# Designing a nanobody against ZapA: a residue-by-residue review

The target is the cell division protein ZapA from a Poribacteria bacterium. ZapA proteins are known for associating with FtsZ, the protein that forms the bacterial division ring.

Target sequence: MDKKSIKVEIYGAQYTLRASDEDEMKVRKVAQLVDRIMKEIKSRTGYDSPANLAILAALNIADQLYDSQEQFEKIARRLIDNLDRVLTTTS

The site lies on helices. Its greasy part comprises L33, I37, I41, L56, L59 and I61, and around it sit charged and polar residues: R36, E40, R44, N60, D63, Q64, D67 and S68.

The binder is a nanobody, numbered sequentially along the chain shown.

Starting binder: DVQLVESGGGVVQPGGSLRLSCVASGYSLSIMSMGWYRQAPGKEREKVAHIYYFDGTDYADSAKGRFTISRDESKNTVYLQMNSLRPEDTAAYYCRAGFRFLRLDYWGQGTLVTVSS

A model of the two together, with the target as the first chain:
């Protein structure tokens, strides 16, 4: 599928992003999340700078990403252990 | 301004199930780091489960395969489905909501789960 231009609104500003048809809903969900986080930070802090709000949103997203890495590492270890068990029992 | 109220605790036999609910009032929990913790008598409070953006989940080893965290944004509620309960699951269970970089950290009052041996 060819890429197309998708318009999203984040904190009152419009951005044009490129995405395939497959990724359009993901891109819209990601933009919506950033918009929601920025608005919630504004609501709780009263900060007026969109740049500061975006930085805080990015920090929160990055923090949750690092926290979720423990889940990924546990899954990867379990897959490696299963492969070792299979190889051991067949040799 | 954010209040978390847990419910669904009680007394259950080993092998039984319970569903805990954490209802938030005030603001939406959809942007917060959300999780369930528990504290048994004489022990430190420990993580049980966390839920992240886009419903990514993480579980303590003791809970994996038996407990499921989920949320319903329309009800501003986080759930913990607890199956195959064991006596060592006996504890006060707490809901937590946080946003580290704004130094926001909210805890519910807890709901007691007792699994009789």
């Amino acid at each position: 599928m060819d890429k197309k231009s998708i318009k999203v609104e984040i904190y009152g500003a419009q951005y044009t992003l490129r995405a395939s048809d497959e990724d359009e809903m993901k891109v819209r969900k990601v933009a919506q999340l950033v918009d929601r986080i920025m608005k919630e930070i504004k609501s709780r802090t009263g900060y007026d700078s969109p740049a500061n709000l975006a930085i805080l949103a990015a920090l929160n997203i990055a923090d949750q990403l690092y926290d979720s890495q423990e889940q990924f590492e546990k899954i990867a270890r379990r897959l490696i252990d299963n492969l070792d068990r299979v190889l051991t029992t067949t040799s | 301004d954010v209040q978390l109220v847990e419910s669904g605790g009680g007394v259950v036999q080993p092998g039984g199930s319970l569903r805990l609910s954490c209802v938030a009032s005030g603001y939406s929990l959809s942007i917060m780091s959300m999780g369930w913790y528990r504290q048994a008598p004489g022990k430190e409070r420990e993580k049980v489960a966390h839920i992240y953006y886009f419903d990514g989940t993480d579980y303590a080893d003791s809970a994996k395969g038996r407990f499921t965290i989920s949320r319903d944004e329309s009800k501003n509620t986080v759930y913990l489905q607890m199956n195959s309960l064991r006596p060592e699951d006996t504890a006060a269970y707490y809901c937590r909501a946080g946003f580290r970089f704004l130094r926001l950290d909210y805890w519910g009052q807890g709901t007691l789960v007792t699994v009789s041996s």

In the starting model, CDR2 residues Y53 and F54 covered L33, and Y53 also reached I37, I61, N60 and Q64. In CDR3, R100 paired with D63 and D67. Nothing here was measured: structures and outcomes alike are computed, each change being judged by how favorably a structure prediction model rated the interface.

## Design 1: positions 28, 31, 32 and 101

The changes were S to D at position 28, I to V at position 31 and M to Y at position 32, all in CDR1, with F to V at position 101 in CDR3. S28 and M32 had made only marginal contact with the target; I31 lay against R36, I37 and E40, and F101 against L59 and D63.

The design came out far ahead in the prediction, and all four changes were carried forward. D28 formed a salt bridge with R36, and Y32 hydrogen-bonded to E40. V31 kept its neighbors, while V101 touched L59 and N60. The new polar contacts probably helped, since an acid suits an arginine, but the four effects cannot be separated.

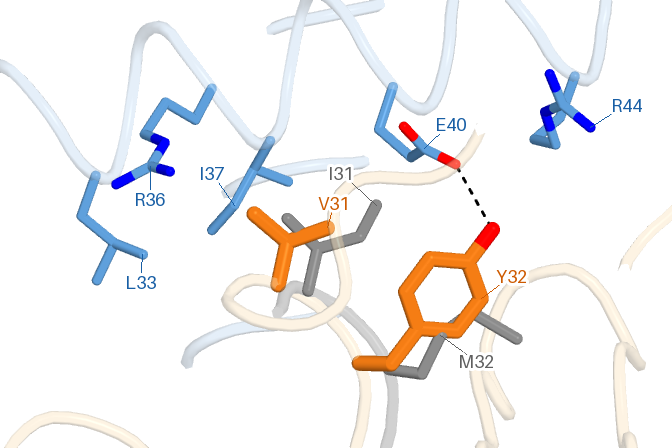
Changes I31V and M32Y near target residues L33, R36, I37, E40 and R44, with the old side chains gray, the new ones orange and the target blue. These views use one predicted model apiece and draw its polar contacts as dashes; some don't hold up in repeat predictions, and the text doesn't count them.

## Design 2: positions 52 and 100

Next came Y to Q at position 52 and R to K at position 100. Y52 had rested on D67 and S68 of the target, and R100 had bridged D63 and D67.

Computed binding went down, so the working design stayed as it was. K100 held both salt bridges, as its positive charge would allow, but Q52 made only slight contact with Q64. The lost aromatic contact may explain the drop, though the pair was not tested apart.

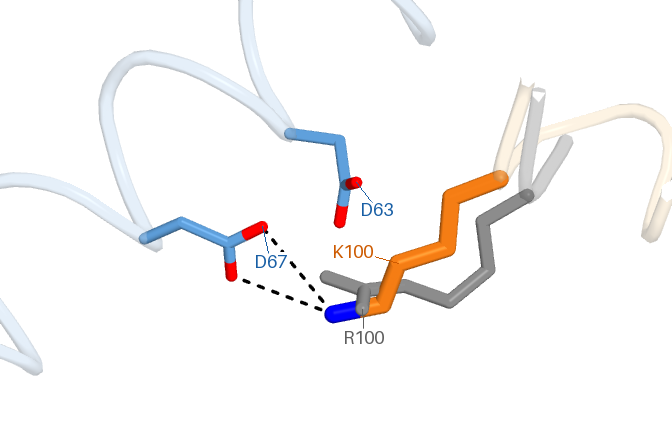
Change R100K beside target residues D63 and D67.

## Design 3: positions 32, 53 and 99

This design combined Y to F at position 32, Y to I at position 53 and F to W at position 99. In the working design, Y32 hydrogen-bonded to E40, Y53 packed on L33, I37, I61 and Q64 and hydrogen-bonded to N60, and F99 sat against I37, I41 and N60.

It was far inferior by the score and was set aside. F32 lost the bond to E40, and I53 kept only I61 and Q64. W99 gained E40 and a hydrogen bond to N60. Losing two tyrosine hydroxyls may have cost more than the larger tryptophan returned, but the blame cannot be divided.

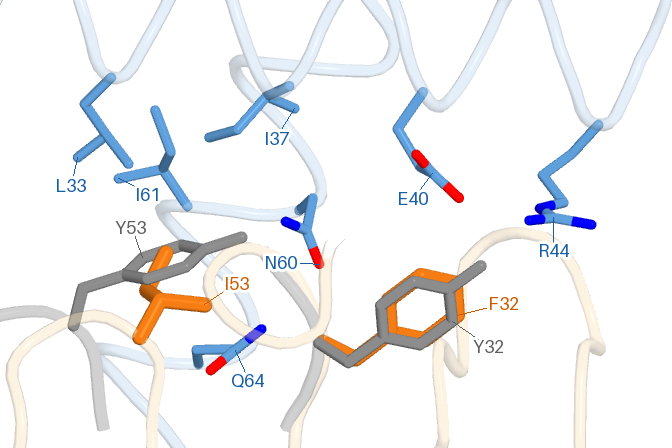
Changes Y53I and Y32F among target residues L33, I37, E40, R44, N60, I61 and Q64.

## Design 4: positions 31, 52, 99 and 104

Four changes were made: V to P at position 31, Y to A at position 52, F to L at position 99 and L to A at position 104. The old residues touched R36, I37 and E40 (V31), D67 and S68 (Y52), I37, I41 and N60 (F99), and R44 (L104).

The combination was computed to be strongly unfavorable, and the working design stood. The model could not place this binder with confidence, so there are no new contacts to interpret. Proline's rigidity and the lost side-chain bulk are both plausible causes.

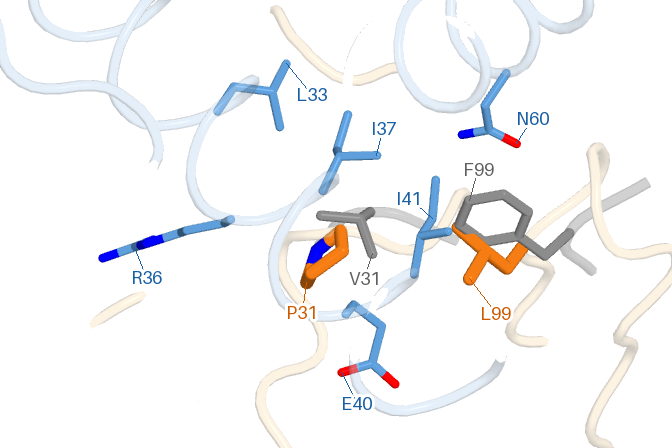
Changes V31P and F99L near target residues L33, R36, I37, E40, I41 and N60.

## Design 5: positions 26, 52, 58 and 102

Here G became S at position 26, Y became T at position 52, D became W at position 58 and L became I at position 102. G26 had little contact, Y52 lay on D67 and S68, D58 on Q71, and L102 on I41, R44 and T45.

The design came out behind in the prediction, and none of it was kept. I102 held its contacts and added L56, whereas T52 and W58 had only marginal ones. Threonine's smaller size may have left the area around D67 and S68 poorly covered.

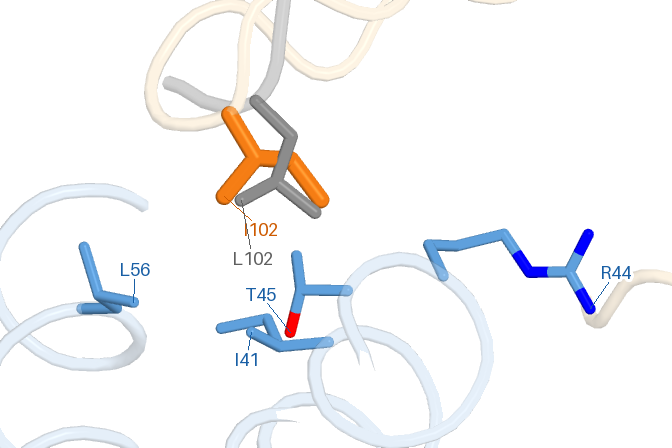
Change L102I beside target residues I41, R44, T45 and L56.

## Design 6: positions 30, 100 and 104

The changes were S to D at position 30, R to E at position 100 and L to R at position 104. S30 had lain near R36 without firm contact, R100 bridged D63 and D67, and L104 packed on R44.

Computed binding went down sharply, leaving the working design in place. D30 did gain a salt bridge with R36. E100, however, lost both of its bridges, and R104 lost its packing. Like charges probably hurt, with E100 facing acids and R104 facing an arginine.

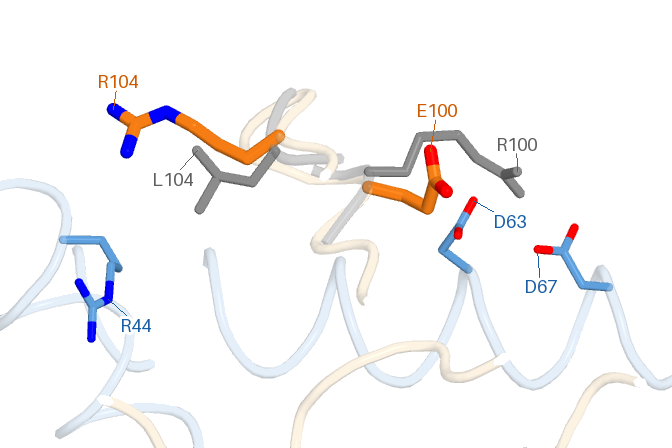
Changes R100E and L104R near target residues R44, D63 and D67.

## Design 7: positions 28, 32 and 53

This trio was D to E at position 28, Y to F at position 32 and Y to H at position 53. D28 bridged R36, and its backbone hydrogen-bonded to E40; Y32 bonded to E40; Y53 covered L33, I37, I61 and Q64 and bonded to N60.

By the score it was inferior, and the working design was retained. H53 kept every contact and added a hydrogen bond to Q64. E28 kept the salt bridge but not the backbone bond, and F32 still packed on E40 without bonding to it. Those two lost hydrogen bonds are a possible reason.

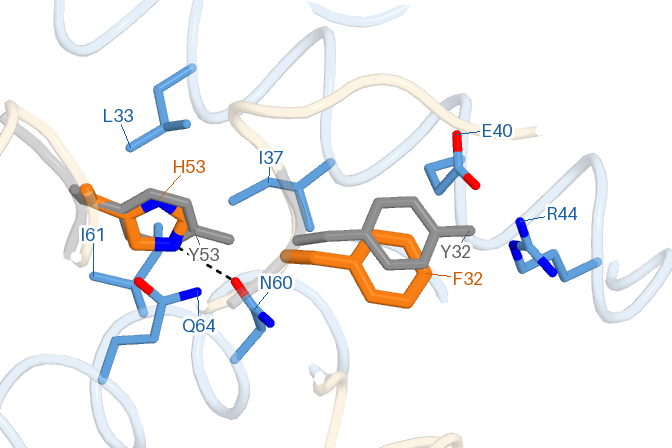
Changes Y53H and Y32F among target residues L33, I37, E40, R44, N60, I61 and Q64.

## Design 8: positions 53 and 99

Two residues over the greasy patch were changed: Y to N at position 53 and F to E at position 99. Y53 had packed on L33, I37 and I61, and F99 on I37 and I41.

The pair was computed to be unfavorable and went no further. N53 still bonded to N60 and packed on Q64, and E99 bonded to N60, but neither packed on the greasy residues any longer. Polar and charged side chains are a likely mismatch there.

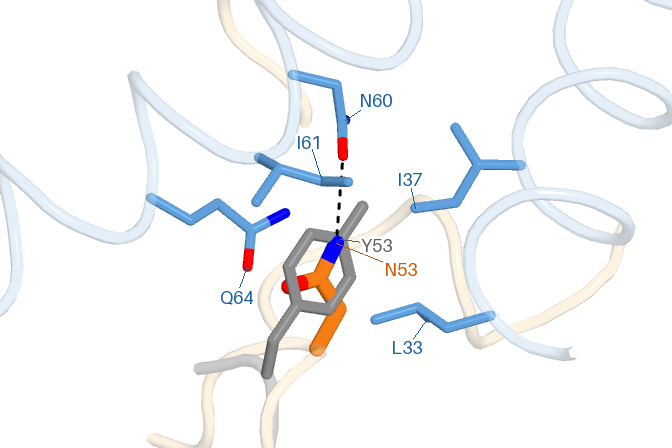
Change Y53N near target residues L33, I37, N60, I61 and Q64.

## Design 9: positions 28 and 54

D to E at position 28 was paired with F to Y at position 54. D28 bridged R36, with a backbone bond to E40, and F54 packed on L33.

The result fell far behind in the prediction, so neither change was adopted. E28 again kept only the salt bridge. Y54 left L33 and hydrogen-bonded to S68 instead. Trading a greasy contact for a polar one may account for much of the loss, though E28 could have contributed.

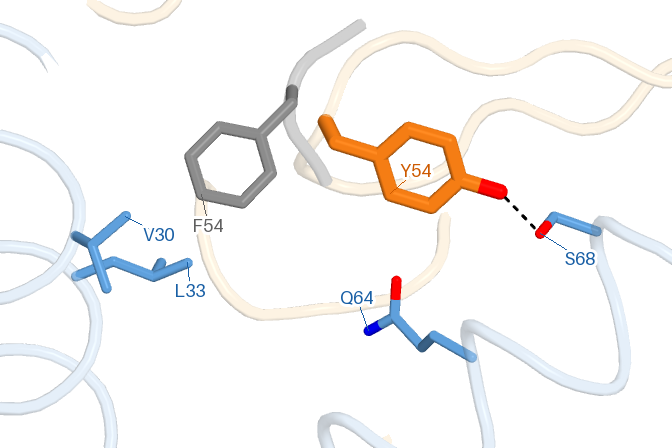
Change F54Y near target residues V30, L33, Q64 and S68.

## Design 10: positions 99 and 102

Both changes were in CDR3: F to M at position 99 and L to I at position 102. F99 packed on I37, I41 and N60, and L102 on I41, R44 and T45.

This design came out ahead, and both changes joined the working design. M99 kept I41 and N60 but gave up I37; I102 gave up R44 and gained L56. Both side chains stayed greasy, but contacts so evenly traded do not explain the gain.

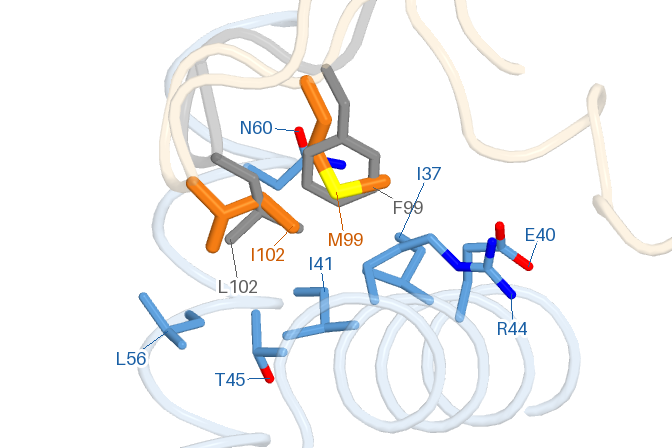
Changes L102I and F99M among target residues I37, E40, I41, R44, T45, L56 and N60.

## Design 11: positions 27, 53 and 100

The changes were Y to E at position 27, Y to Q at position 53 and R to N at position 100. Y27 packed on and hydrogen-bonded to R44, Y53 covered L33, I37 and I61, and R100 bridged D63 and D67.

Computed binding dropped steeply, and the working design was unchanged. E27 sat close to E40, a like charge. Q53 touched only Q64, and N100 had one hydrogen bond to D63 in place of two salt bridges. Lost charge pairing and lost greasy cover probably both mattered.

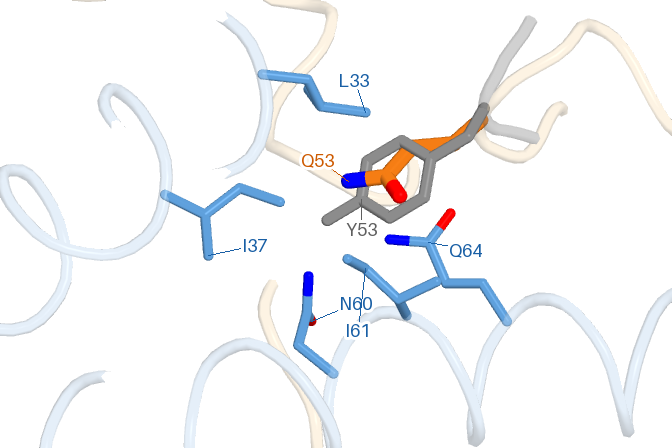
Change Y53Q near target residues L33, I37, N60, I61 and Q64.

## Design 12: positions 53, 58 and 98

Here Y became I at position 53, D became N at position 58 and G became W at position 98. Y53 had its broad contacts, including the bond to N60; D58 packed on Q71; G98 had no steady contact.

The trio was superior by the score and was carried forward whole. I53 gave up I37 and the N60 bond but kept L33, I61, Q64 and its backbone bond to Q64. The backbone of V31 now bonded to N60 and Q64. N58 and W98 only approached D67, so the contacts leave their share unexplained.

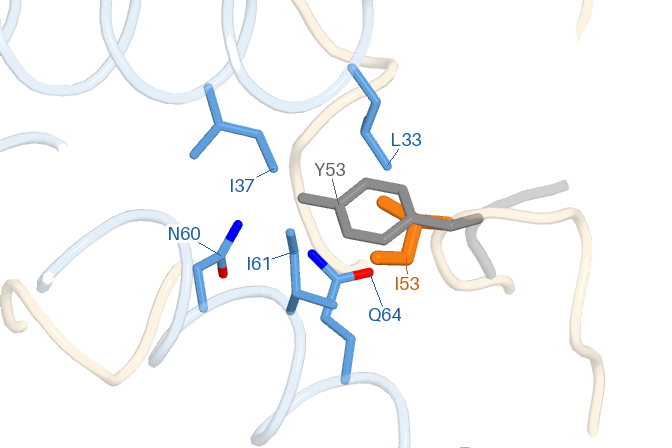
Change Y53I near target residues L33, I37, N60, I61 and Q64.

## Design 13: positions 54 and 101

Two side chains were trimmed: F to L at position 54 and V to A at position 101. F54 packed on L33, and V101 on L59 and N60.

The prediction was essentially level, and the working design was kept. L54 and A101 held the same contacts, consistent with greasy side chains of different sizes fitting at both places.

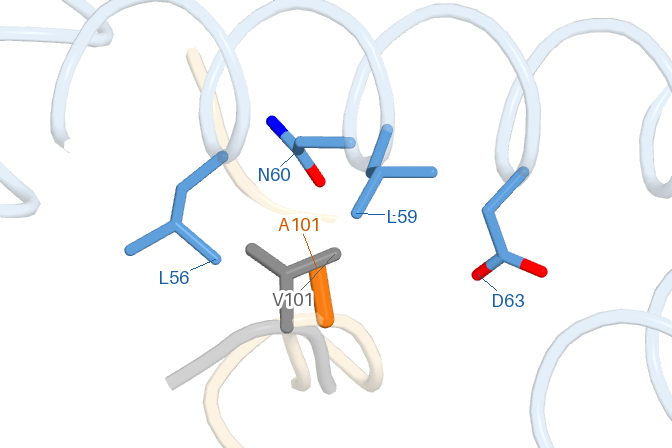
Change V101A near target residues L56, L59, N60 and D63.

## Design 14: positions 32, 33, 52 and 53

Four changes came together: Y to H at position 32, S to L at position 33, Y to M at position 52 and I to T at position 53. Y32 bonded to E40, S33 barely met Q64, Y52 packed on Q64, D67 and S68, and I53 on L33, I61 and Q64.

The design was computed to be far less favorable and was dropped. H32 kept its contacts and L33 of the binder gained Q64, but M52 lost D67 and S68, and T53 lost L33 and I61 of the target. The smaller, more polar threonine probably covered the greasy patch poorly.

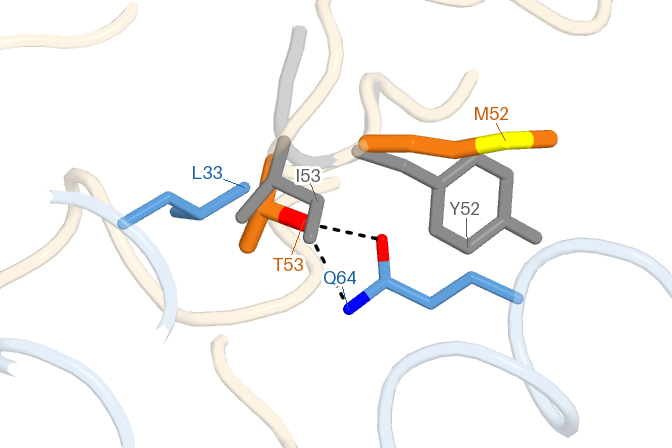
Changes I53T and Y52M near target residues L33 and Q64, with the old binder laid onto the new pose.

## Design 15: positions 26, 31, 52 and 101

The changes were G to Q at position 26, V to G at position 31, Y to N at position 52 and V to N at position 101. The backbone of G26 bonded to R44; V31 packed on R36, I37 and E40; Y52 lay on Q64, D67 and S68; V101 lay on L59 and N60.

It finished far behind, and the working design remained. N52 formed hydrogen bonds to Q64, D67 and S68, yet G31 lost its side-chain packing and N101 moved to D63. The new polar bonds apparently did not repay the lost greasy contact.

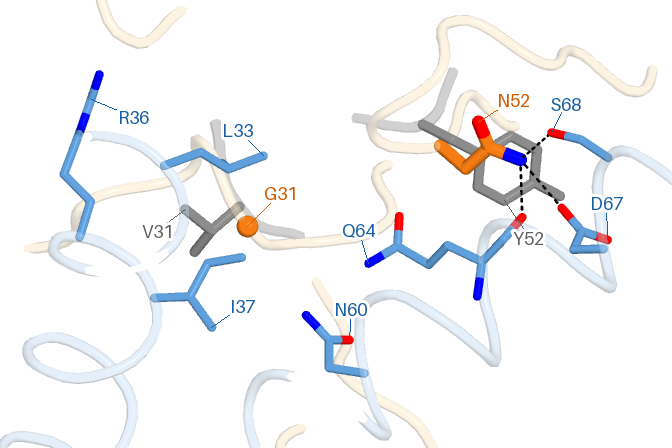
Changes V31G and Y52N among target residues L33, R36, I37, N60, Q64, D67 and S68.

## Design 16: positions 28, 52, 53 and 58

This design carried D to S at position 28, Y to F at position 52, I to F at position 53 and N to G at position 58. D28 bridged R36, Y52 and I53 had the contacts already described, and N58 barely met D67.

Computed binding went down by a large margin, and nothing was adopted. F52 and F53 matched the old contacts. S28, which has no charge, lost the bridge to R36, and V31 lost its backbone bonds. The missing salt bridge is a reasonable suspect, not a proven one.

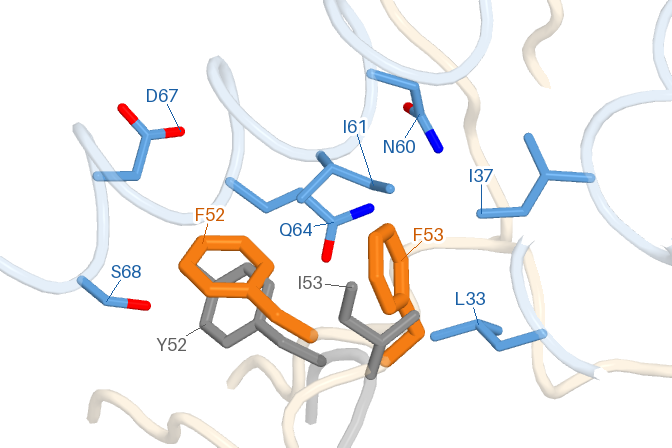
Changes I53F and Y52F among target residues L33, I37, N60, I61, Q64, D67 and S68.

## Design 17: positions 32, 53, 102 and 104

The changes were Y to V at position 32, I to L at position 53, I to M at position 102 and L to V at position 104. Y32 bonded to and packed on E40; I53 covered L33, I61 and Q64; I102 covered I41, T45 and L56; L104 packed on R44.

The set was far inferior by the score, and the working design stood. L53, M102 and V104 kept the old contacts, but V32 lost E40. Valine cannot hydrogen-bond through its side chain, which may explain part of the fall.

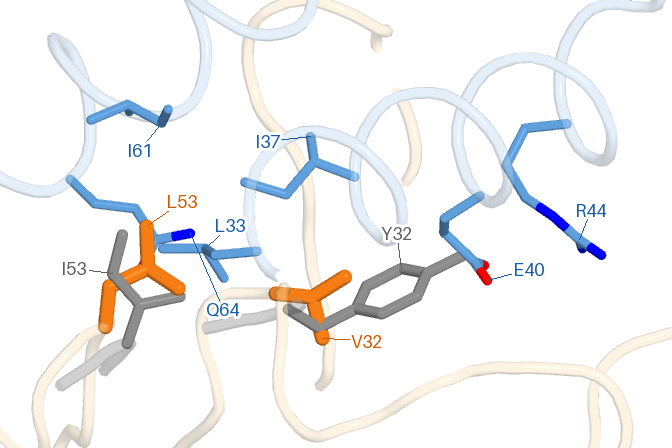
Changes I53L and Y32V among target residues L33, I37, E40, R44, I61 and Q64.

## The best design

Design 12 remained the best overall, predicted to be far better than the starting binder, with a confidently modelled interface. Whether it binds in reality is unknown.

Final binder: DVQLVESGGGVVQPGGSLRLSCVASGYDLSVYSMGWYRQAPGKEREKVAHIYIFDGTNYADSAKGRFTISRDESKNTVYLQMNSLRPEDTAAYYCRAWMRVIRLDYWGQGTLVTVSS

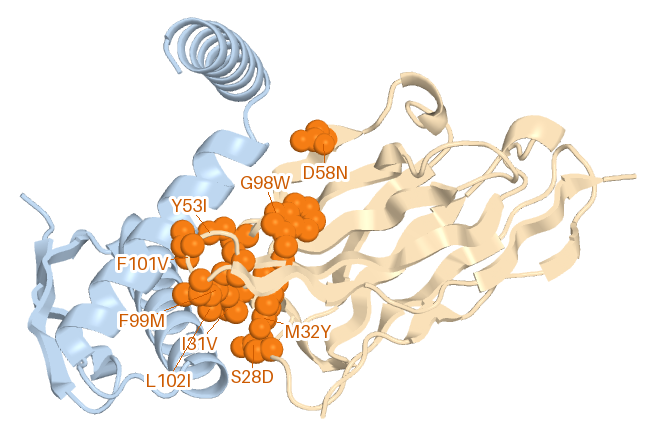
The whole final complex, with the target pale blue, the binder pale orange and the side chains that differ from the start shown as orange spheres.

## What this target wants from a binder

The predictions favor a greasy center with matched charges around it. For L33 and I61, position 53 should be greasy: tyrosine and isoleucine both served in working designs, while asparagine, glutamine and threonine lost cover and fell behind. Position 54 also wants a greasy side chain on L33; phenylalanine and leucine looked equivalent, and tyrosine moved away. In CDR3, methionine at 99 and isoleucine at 102 suit I41, and a small greasy residue at 101 suits L59.

At the rim, aspartate at 28 pairs with R36, and arginine at 100 pairs with D63 and D67. Lysine kept those bridges but was tested only alongside a change at 52; glutamate and asparagine lost them. Tyrosine at 32 is favored for E40, and tyrosine at 52 for D67 and S68. Every replacement at 52 fell behind, but always in company, and phenylalanine kept the contacts.

Valine at 31 and leucine at 104 are best left alone, with the same caution about combined changes. What to avoid is clearer: acids facing D63, D67 or E40, a positive charge facing R44, and polar side chains over the greasy center, even when they find new hydrogen bonds.